Scientist: The surface our nanobody covers combines helix, strand and loop residues of a bacterial molybdopterin synthase catalytic subunit.

The target is: MDITLTLAELKKKPGFADNVGMVLVHNGVVRGWSRKDHAPVTSVRVTPDRARMDAICRELEARPGIFCILAEAVEGECRPGDDLLFLVVAGDIRENVKAVFAELLDRIKAEAVIKQECTA

The starting binder is: EVQLVESGGRLVRTGGSLRLSCAASGSTSSIKRTGWFRQAPGKEREVVALIIFSSGYTWHADFVKGRFTISRDNAKNTVYLQMNSLKPEDTAVYYCAADTDYDYFDYWGQGTQVTVSS

Structure prediction before any mutation:
Amino acid sequence: MDITLTLAELKKKPGFADNVGMVLVHNGVVRGWSRKDHAPVTSVRVTPDRARMDAICRELEARPGIFCILAEAVEGECRPGDDLLFLVVAGDIRENVKAVFAELLDRIKAEAVIKQECTA
Amino acid sequence: EVQLVESGGRLVRTGGSLRLSCAASGSTSSIKRTGWFRQAPGKEREVVALIIFSSGYTWHADFVKGRFTISRDNAKNTVYLQMNSLKPEDTAVYYCAADTDYDYFDYWGQGTQVTVSS
């Protein structure tokens, strides 16, 4: 996903100017060290459950004040610095958008993205 | 904090069935997800199945759908992998792994060997 182009296309959607006061973006990136022991990371293999991702996005788009939700995960091998996940939530006001964004992020990471670290 | 021990791997014939067990000990209440992974000789380790403890949601890789089933017995702190219709290509070391923060699988067992003969 090119996030600059994605945001530009989002702003062209009918109703955006009337209904959107906030857009939050999550960009998950491969960190160069392991949380477990600070060992250098050589790669991360990502396996997305795309059907589950879509289902979560559709559910949360129905919440009050949400204009749209976009999600994209890579599949396969990533290296430190590579993007592995993008989440976008657009909606009316901060309270609605923050709440849905937090739930979206937690559920996507729990249910729809499997990551395997390879360390040196 | 968390220790995982796999068991149940053995030699079976093509078309056979086998159940693997993953017994957890230590800080077991911190576990959020458990997955089964496998690694065949000369291949990359790959995820086979996943179970989310809070919801009971399960996921299975396409190459095992309809043949393998992940399940959990909360009372025994044990996760299972029921393996049916086994094929020679299922031959691998099978690992269970646990995740405590919905990020990476930080806790791994030592693995159990499954060998499927023709």
């Amino acid at each position: 996903m090119d996030i600059t182009l994605t945001l530009a296309e989002l702003k062209k959607k009918p109703g955006f100017a009337d209904n959107v006061g906030m857009v939050l973006v999550h960009n998950g990136v491969v960190r160069g060290w392991s949380r477990k022991d600070h060992a250098p990371v050589t790669s991360v293999r990502v396996t997305p459950d795309r059907a589950r991702m879509d289902a979560i996005c559709r559910e949360l788009e129905a919440r009050p004040g949400i204009f749209c939700i976009l999600a994209e995960a890579v599949e396969g091998e990533c290296r430190p610095g590579d993007d592995l996940l993008f989440l976008v939530v657009a909606g009316d006001i901060r309270e609605n958008v923050k709440a849905v964004f937090a739930e979206l992020l937690d559920r996507i990471k729990a249910e729809a993205v499997i990551k395997q670290e390879c360390t040196a | 904090e968390v220790q995982l021990v796999e068991s149940g791997g053995r030699l079976v014939r093509t078309g056979g069935s086998l159940r693997l067990s993953c017994a957890a000990s230590g800080s077991t209440s911190s576990i959020k997800r458990t997955g089964w992974f496998r690694q065949a000789p000369g291949k990359e380790r790959e995820v086979v199945a996943l179970i989310i403890f809070s919801s009971g949601y399960t996921w299975h890789a396409d190459f095992v759908k309809g043949r393998f089933t992940i399940s959990r017995d909360n009372a025994k702190n044990t996760v299972y992998l029921q393996m049916n219709s086994l094929k020679p290509e299922d031959t691998a070391v099978y690992y269970c792994a646990a995740d405590t923060d919905y990020d990476y699988f930080d806790y791994w067992g030592q693995g159990t060997q499954v060998t499927v003969s023709s």

Colleague: The structures and their effects on binding all come from computation, not measurement. Numbering runs sequentially along each chain, without an antibody scheme. Each round is compared with the parent sequence, the best design up to that point.

Scientist: Binder R33, in CDR1, hydrogen-bonds to the target backbone at K109, A110 and V113. How should R33Y affect complex formation?

Colleague: Complex formation is predicted to be strongly disfavoured. No reliable bound structure emerges. Tyrosine presumably cannot replace arginine's ability to donate hydrogen bonds to several carbonyls at once.

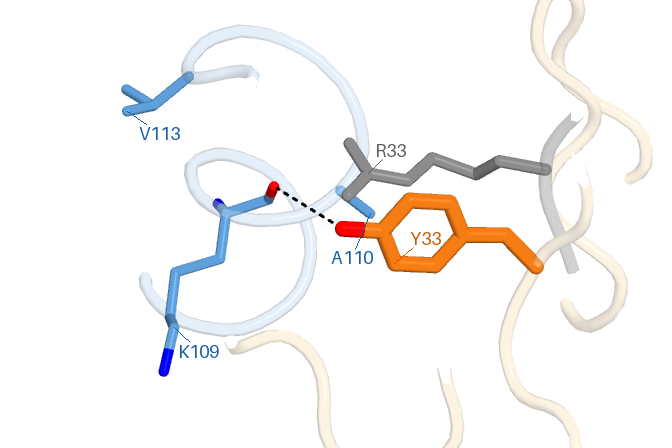
R33Y is shown with the old side chain in gray, the new in orange, and target K109, A110 and V113 in blue. Dashes in these pictures mark polar contacts in a single prediction; some don't hold up in repeat predictions, and the text doesn't count them.

Scientist: In CDR3, Y102 rests against target A110. Is Y102Q affinity-enhancing, affinity-reducing or neutral?

Colleague: Neutral, as predicted, so tyrosine stays. Glutamine only grazes target K109 and A110, which suggests the ring contributes little.

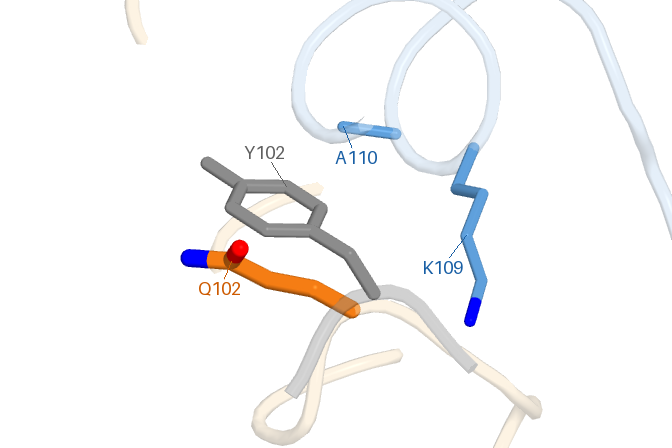
Y102Q is shown with target K109 and A110.

Scientist: F105, also in CDR3, just brushes target I114 and K115. What does F105E do to binding?

Colleague: It weakens predicted binding. Glutamate skims target K36 and K115 without forming a salt bridge, so its charge may lose contact with water and get little in return.

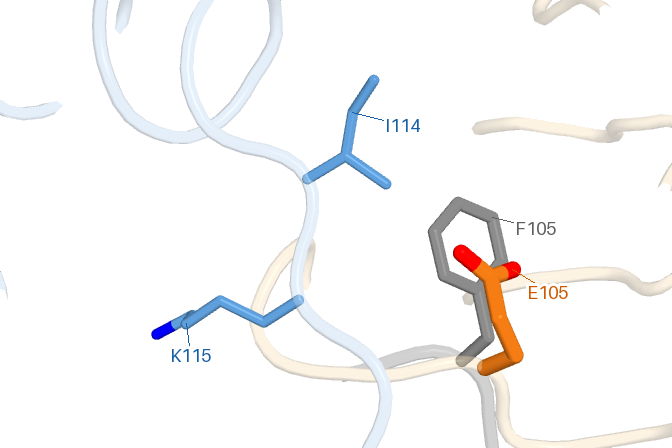
F105E is shown with target I114 and K115.

Scientist: Its neighbour Y104 lies against target V44, K115 and E117. With Y104I, is binding tightened or loosened?

Colleague: Seemingly neither, in the prediction, and the parent sequence stands. Isoleucine keeps only the E117 contact, so the ring's broader packing appears dispensable.

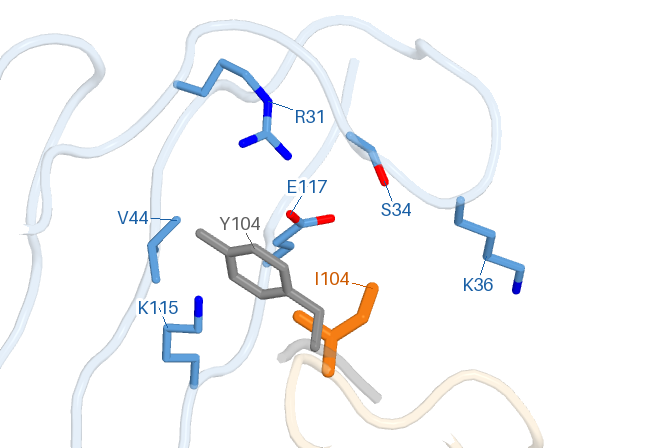
Y104I is shown with target residues including V44, K115 and E117.

Scientist: D103, in CDR3, forms a salt bridge with target K115. What is the outlook for the complex with D103G?

Colleague: Its formation is predicted to be disfavoured. Glycine hardly reaches K115. Losing the charge pair is the likely cost, perhaps along with a floppier loop.

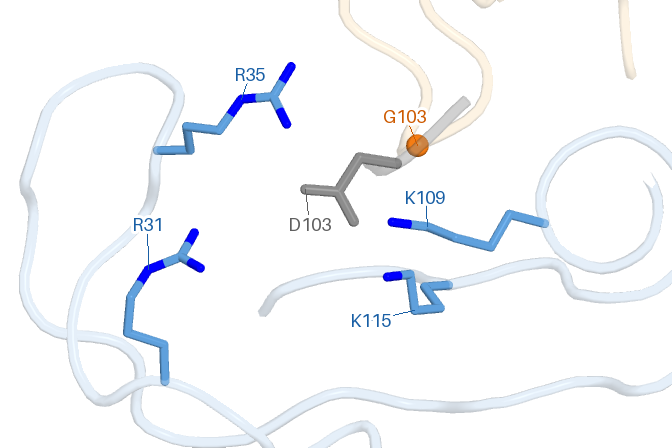
D103G is shown with target R31, R35, K109 and K115.

Scientist: W59, in CDR2, covers target T47, D49 and I114. How would you classify W59L?

Colleague: As sharply reducing predicted affinity. The binder cannot be placed with confidence. Leucine is probably too small to span the surface that tryptophan's flat rings cover.

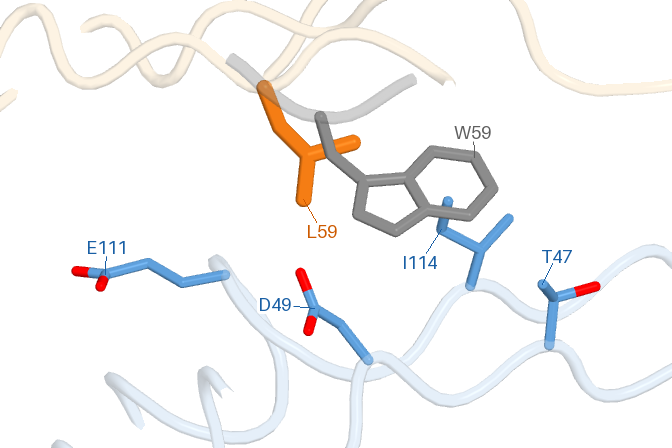
W59L is shown with target T47, D49, E111 and I114.

Scientist: Back to binder D103 and its salt bridge to target K115. What does D103I do?

Colleague: It is expected to weaken binding greatly, and there is no trustworthy arrangement to inspect. A branched, oily side chain plausibly suits these basic surroundings even less than glycine does.

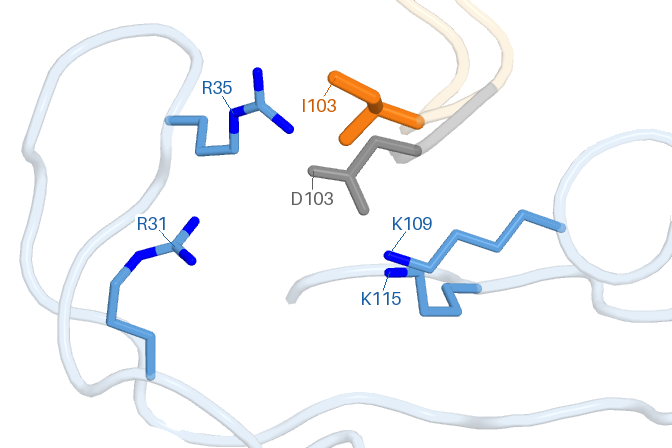
D103I is shown with target R31, R35, K109 and K115.

Scientist: Take binder W59 again, lying over target T47, D49 and I114. Does W59R tighten or loosen binding?

Colleague: It loosens it, by the look of the prediction. Arginine hydrogen-bonds to the T47 backbone and forms a salt bridge with D49, while binder Y57 gains contact with target E111. Position 59 no longer touches I114, though, and polar bonds apparently cannot make up for the aromatic packing.

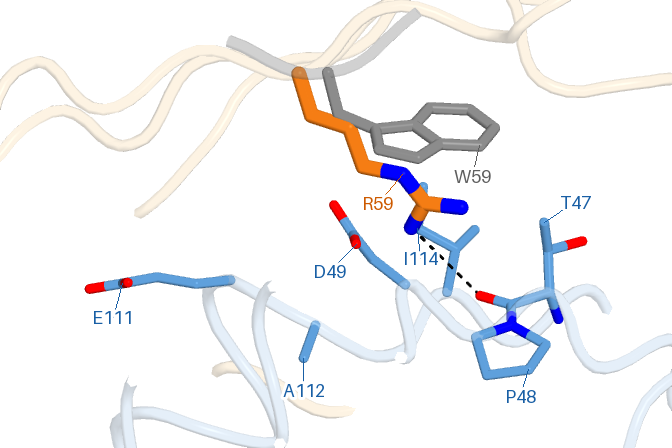
W59R is shown with target residues including T47, D49 and I114.

Scientist: Y57, in CDR2, hydrogen-bonds to target D49 and leans on target R52. What do you predict for Y57K?

Colleague: Complex formation is predicted to be about unchanged, so tyrosine remains. Lysine pairs with target E111 but approaches the target's positive R52 and R107, and attraction and repulsion may cancel. Binder framework residue F37 also gains contact with target I114.

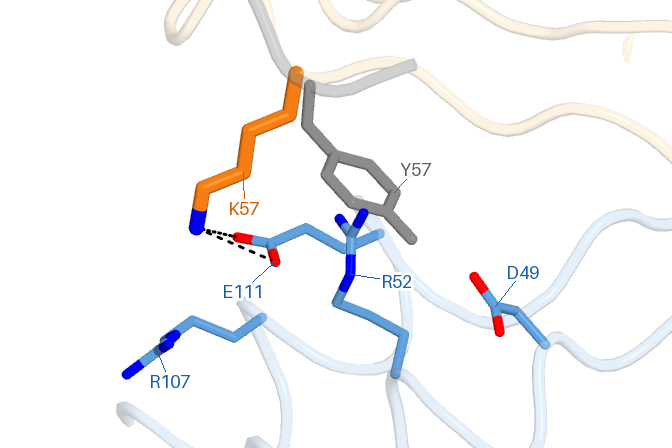
Y57K is shown with target D49, R52, R107 and E111.

Scientist: Binder F105 has only glancing contact with target I114 and K115. Which class does F105M fall into?

Colleague: Neutral for computed affinity, and it isn't kept. Methionine's backbone hydrogen-bonds to that of K115. In the binder framework, F37 meets target I114 and R45 bonds to target Q116. These additions bring no evident gain, and either nonpolar side chain seems acceptable.

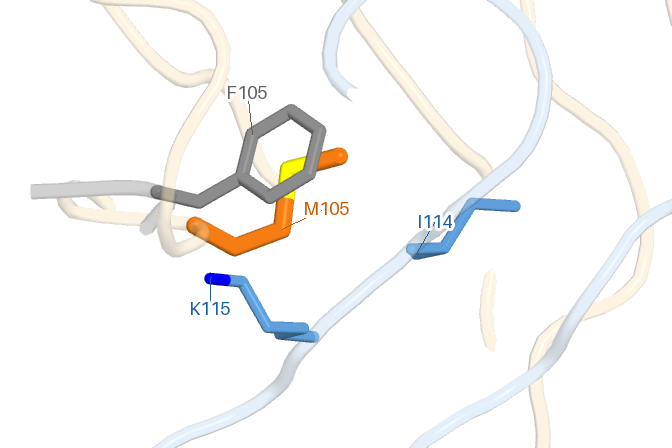
F105M is shown with target I114 and K115.

Scientist: Binder Y104 still contacts target V44, K115 and E117. What does Y104N do to binding?

Colleague: It strengthens predicted binding and enters the parent sequence. Asparagine sits against E117 and hydrogen-bonds to its backbone, a bond neither tyrosine nor isoleucine makes. That probably outweighs bringing binder D103 and D106 near E117's negative charge.

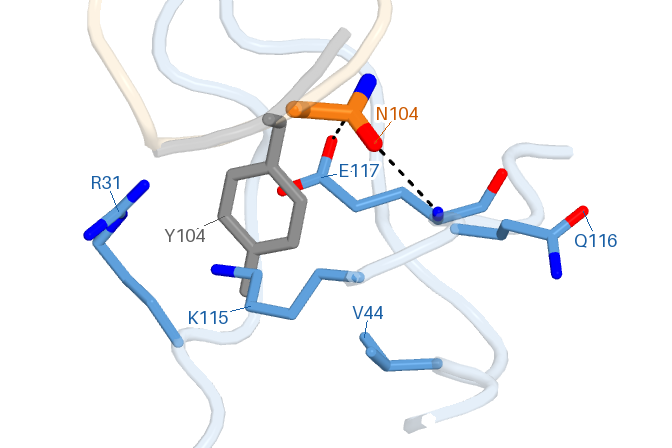
Y104N is shown with target residues including V44, K115 and E117.

Scientist: In this parent sequence, F105 again just brushes target I114 and K115. With F105E, is binding tighter or looser?

Colleague: Much looser, as modelled. Glutamate only grazes target K36, K115 and Q116. Binder R33 loses its bond to target V113, and binder V47 leaves target T47. Gains elsewhere, including a salt bridge from binder D103 to target R35, don't compensate. The added charge may unsettle the wider interface.

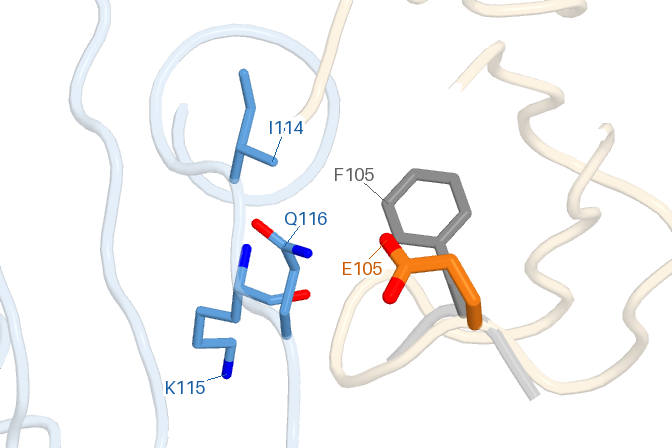
F105E is shown with target I114, K115 and Q116.

Scientist: I52, in CDR2, sits against target E111. How should I52W affect complex formation?

Colleague: It is predicted to be disfavoured. Tryptophan keeps that contact and hydrogen-bonds to the backbone of target A110. However, binder R33 loses its bonds to target K109 and A110, and binder V47 loses target I114. The bulk likely displaces neighbouring contacts.

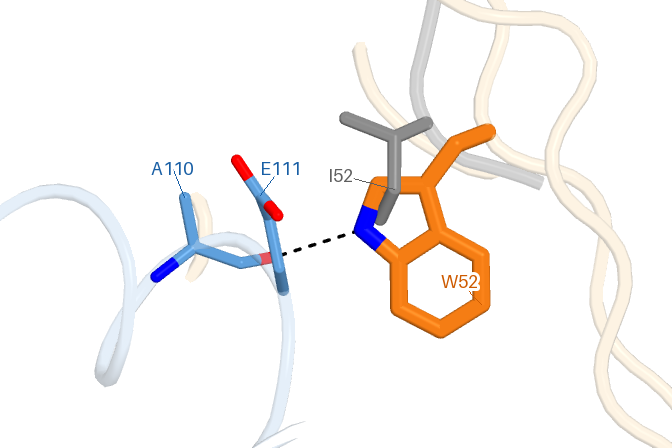
I52W is shown with target A110 and E111.

Scientist: Binder Y102 rests on target A110. Does Y102N enhance affinity, reduce it or leave it alone?

Colleague: It enhances predicted affinity, and the mutation is carried forward with Y104N. Asparagine rests on A110 too, so the contacts don't explain the gain, or why glutamine brings none in the earlier parent sequence.

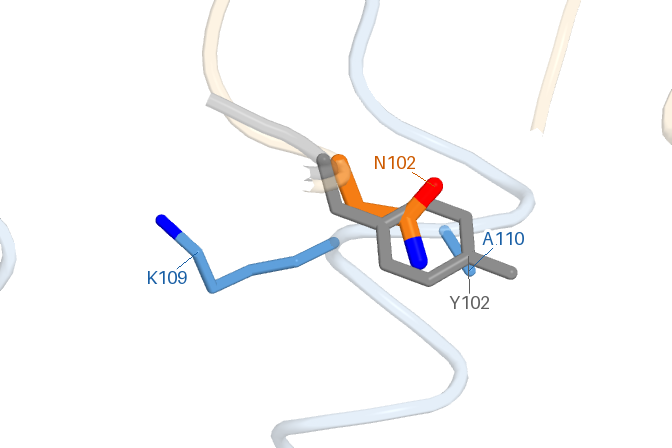
Y102N is shown with target K109 and A110.

Scientist: Return to binder I52, against target E111. What does I52T do?

Colleague: It strengthens modelled binding and joins the parent sequence. Threonine touches target A110 and E111 and hydrogen-bonds to the A110 backbone. On the binder, S55 now bonds to E111, Y57 lies against E111, and R33 trades its A110 bond for packing. Tryptophan also bonds to A110, so the advantage probably lies in threonine's small size, which lets CDR2 settle around E111.

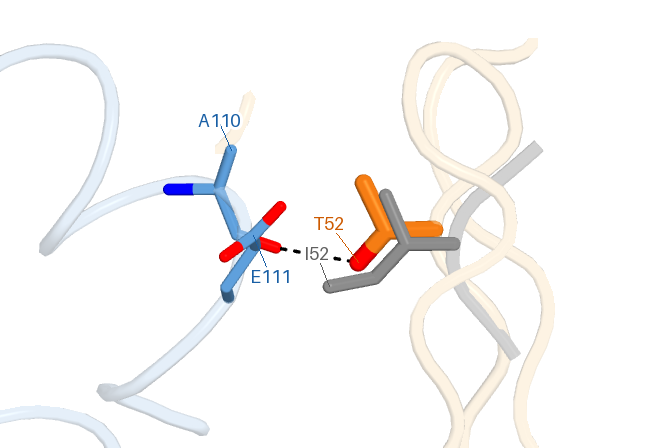
I52T is shown with target A110 and E111.

Scientist: Binder N104 now lies against target E117, hydrogen-bonding to both its backbone and its side chain. Does N104Q tighten or loosen binding?

Colleague: It loosens it, going by the prediction, so asparagine stays. Glutamine touches E117 without those bonds, and binder D103 swaps a salt bridge with target R31 for one with R35. The extra methylene likely carries the amide out of bonding position.

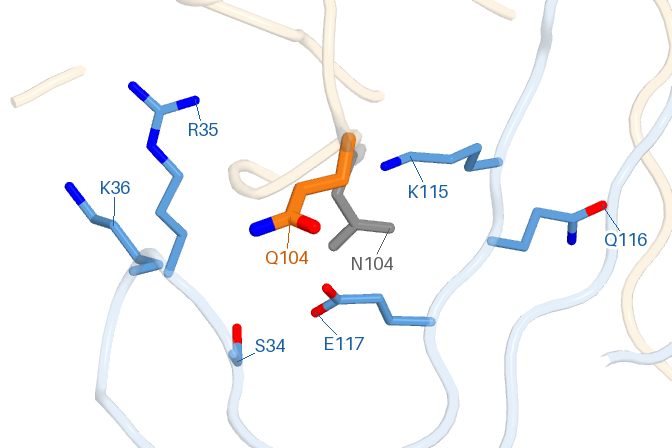
N104Q is shown with target residues including R35, K115 and E117.

Scientist: Binder Y57 bonds to target D49 and contacts target R52 and E111. What outcome do you expect from Y57R?

Colleague: Complex formation is predicted to be strongly disfavoured. Arginine forms a salt bridge with E111 but presses against the positive R52. Binder T52 and S55 lose their E111 contacts, and binder E44 approaches the like-charged target E77. Lysine is tolerated in a parent sequence without T52, so disruption of the newer arrangement around E111 may matter more than charge alone.

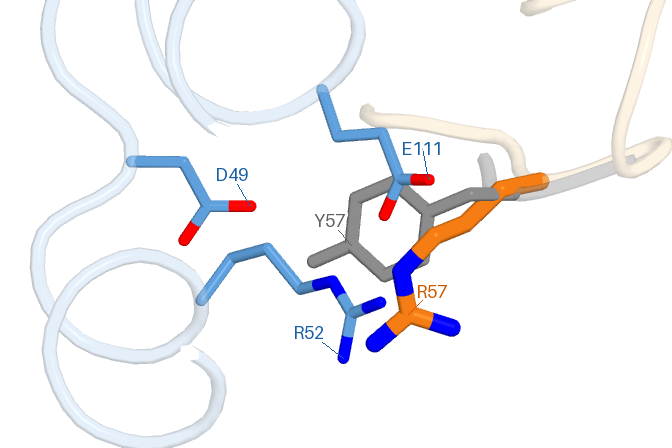
Y57R is shown with target D49, R52 and E111.

Scientist: Which design is best overall?

Colleague: I52T+Y102N+Y104N, which is predicted to bind far better than the start and has a confidently modelled interface.

Its sequence is: EVQLVESGGRLVRTGGSLRLSCAASGSTSSIKRTGWFRQAPGKEREVVALITFSSGYTWHADFVKGRFTISRDNAKNTVYLQMNSLKPEDTAVYYCAADTDNDNFDYWGQGTQVTVSS

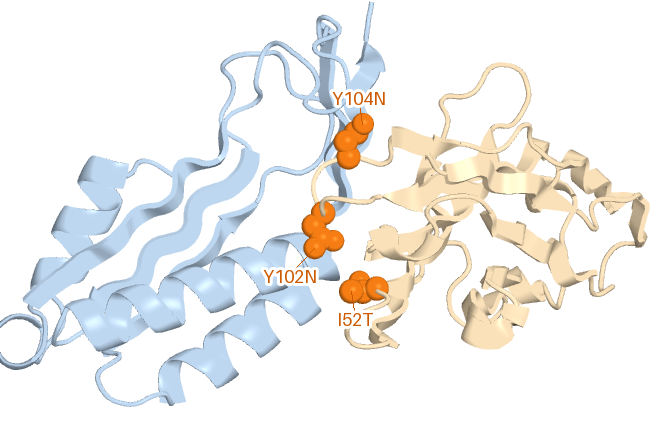
The final complex is shown with the target in pale blue, the binder in pale orange, and the I52T+Y102N+Y104N side chains as orange spheres.

Scientist: So what does this target want from a binder?

Colleague: The predictions favour keeping the binder's anchors: R33 donating hydrogen bonds to the target backbone at K109 and V113, a broad aromatic W59 over target T47, D49 and I114, and an acidic D103 among target R31, K109 and K115. Binder V47 and L50 also cover target I114, and binder D101 pairs with target R35, though no mutation tests them.

Around the anchors, they favour short polar side chains: threonine at 52 beside target A110 and E111, asparagine at 102 on target A110, and asparagine at 104 bonding to target E117. Tyrosine suits binder position 57, and phenylalanine or methionine suits 105.

They argue against replacing the anchors, adding bulk at 52, lengthening the amide at 104, putting glutamate at 105, or putting arginine at 57 alongside T52. A new salt bridge is not expected to help here when it costs the packing and hydrogen bonds already in place.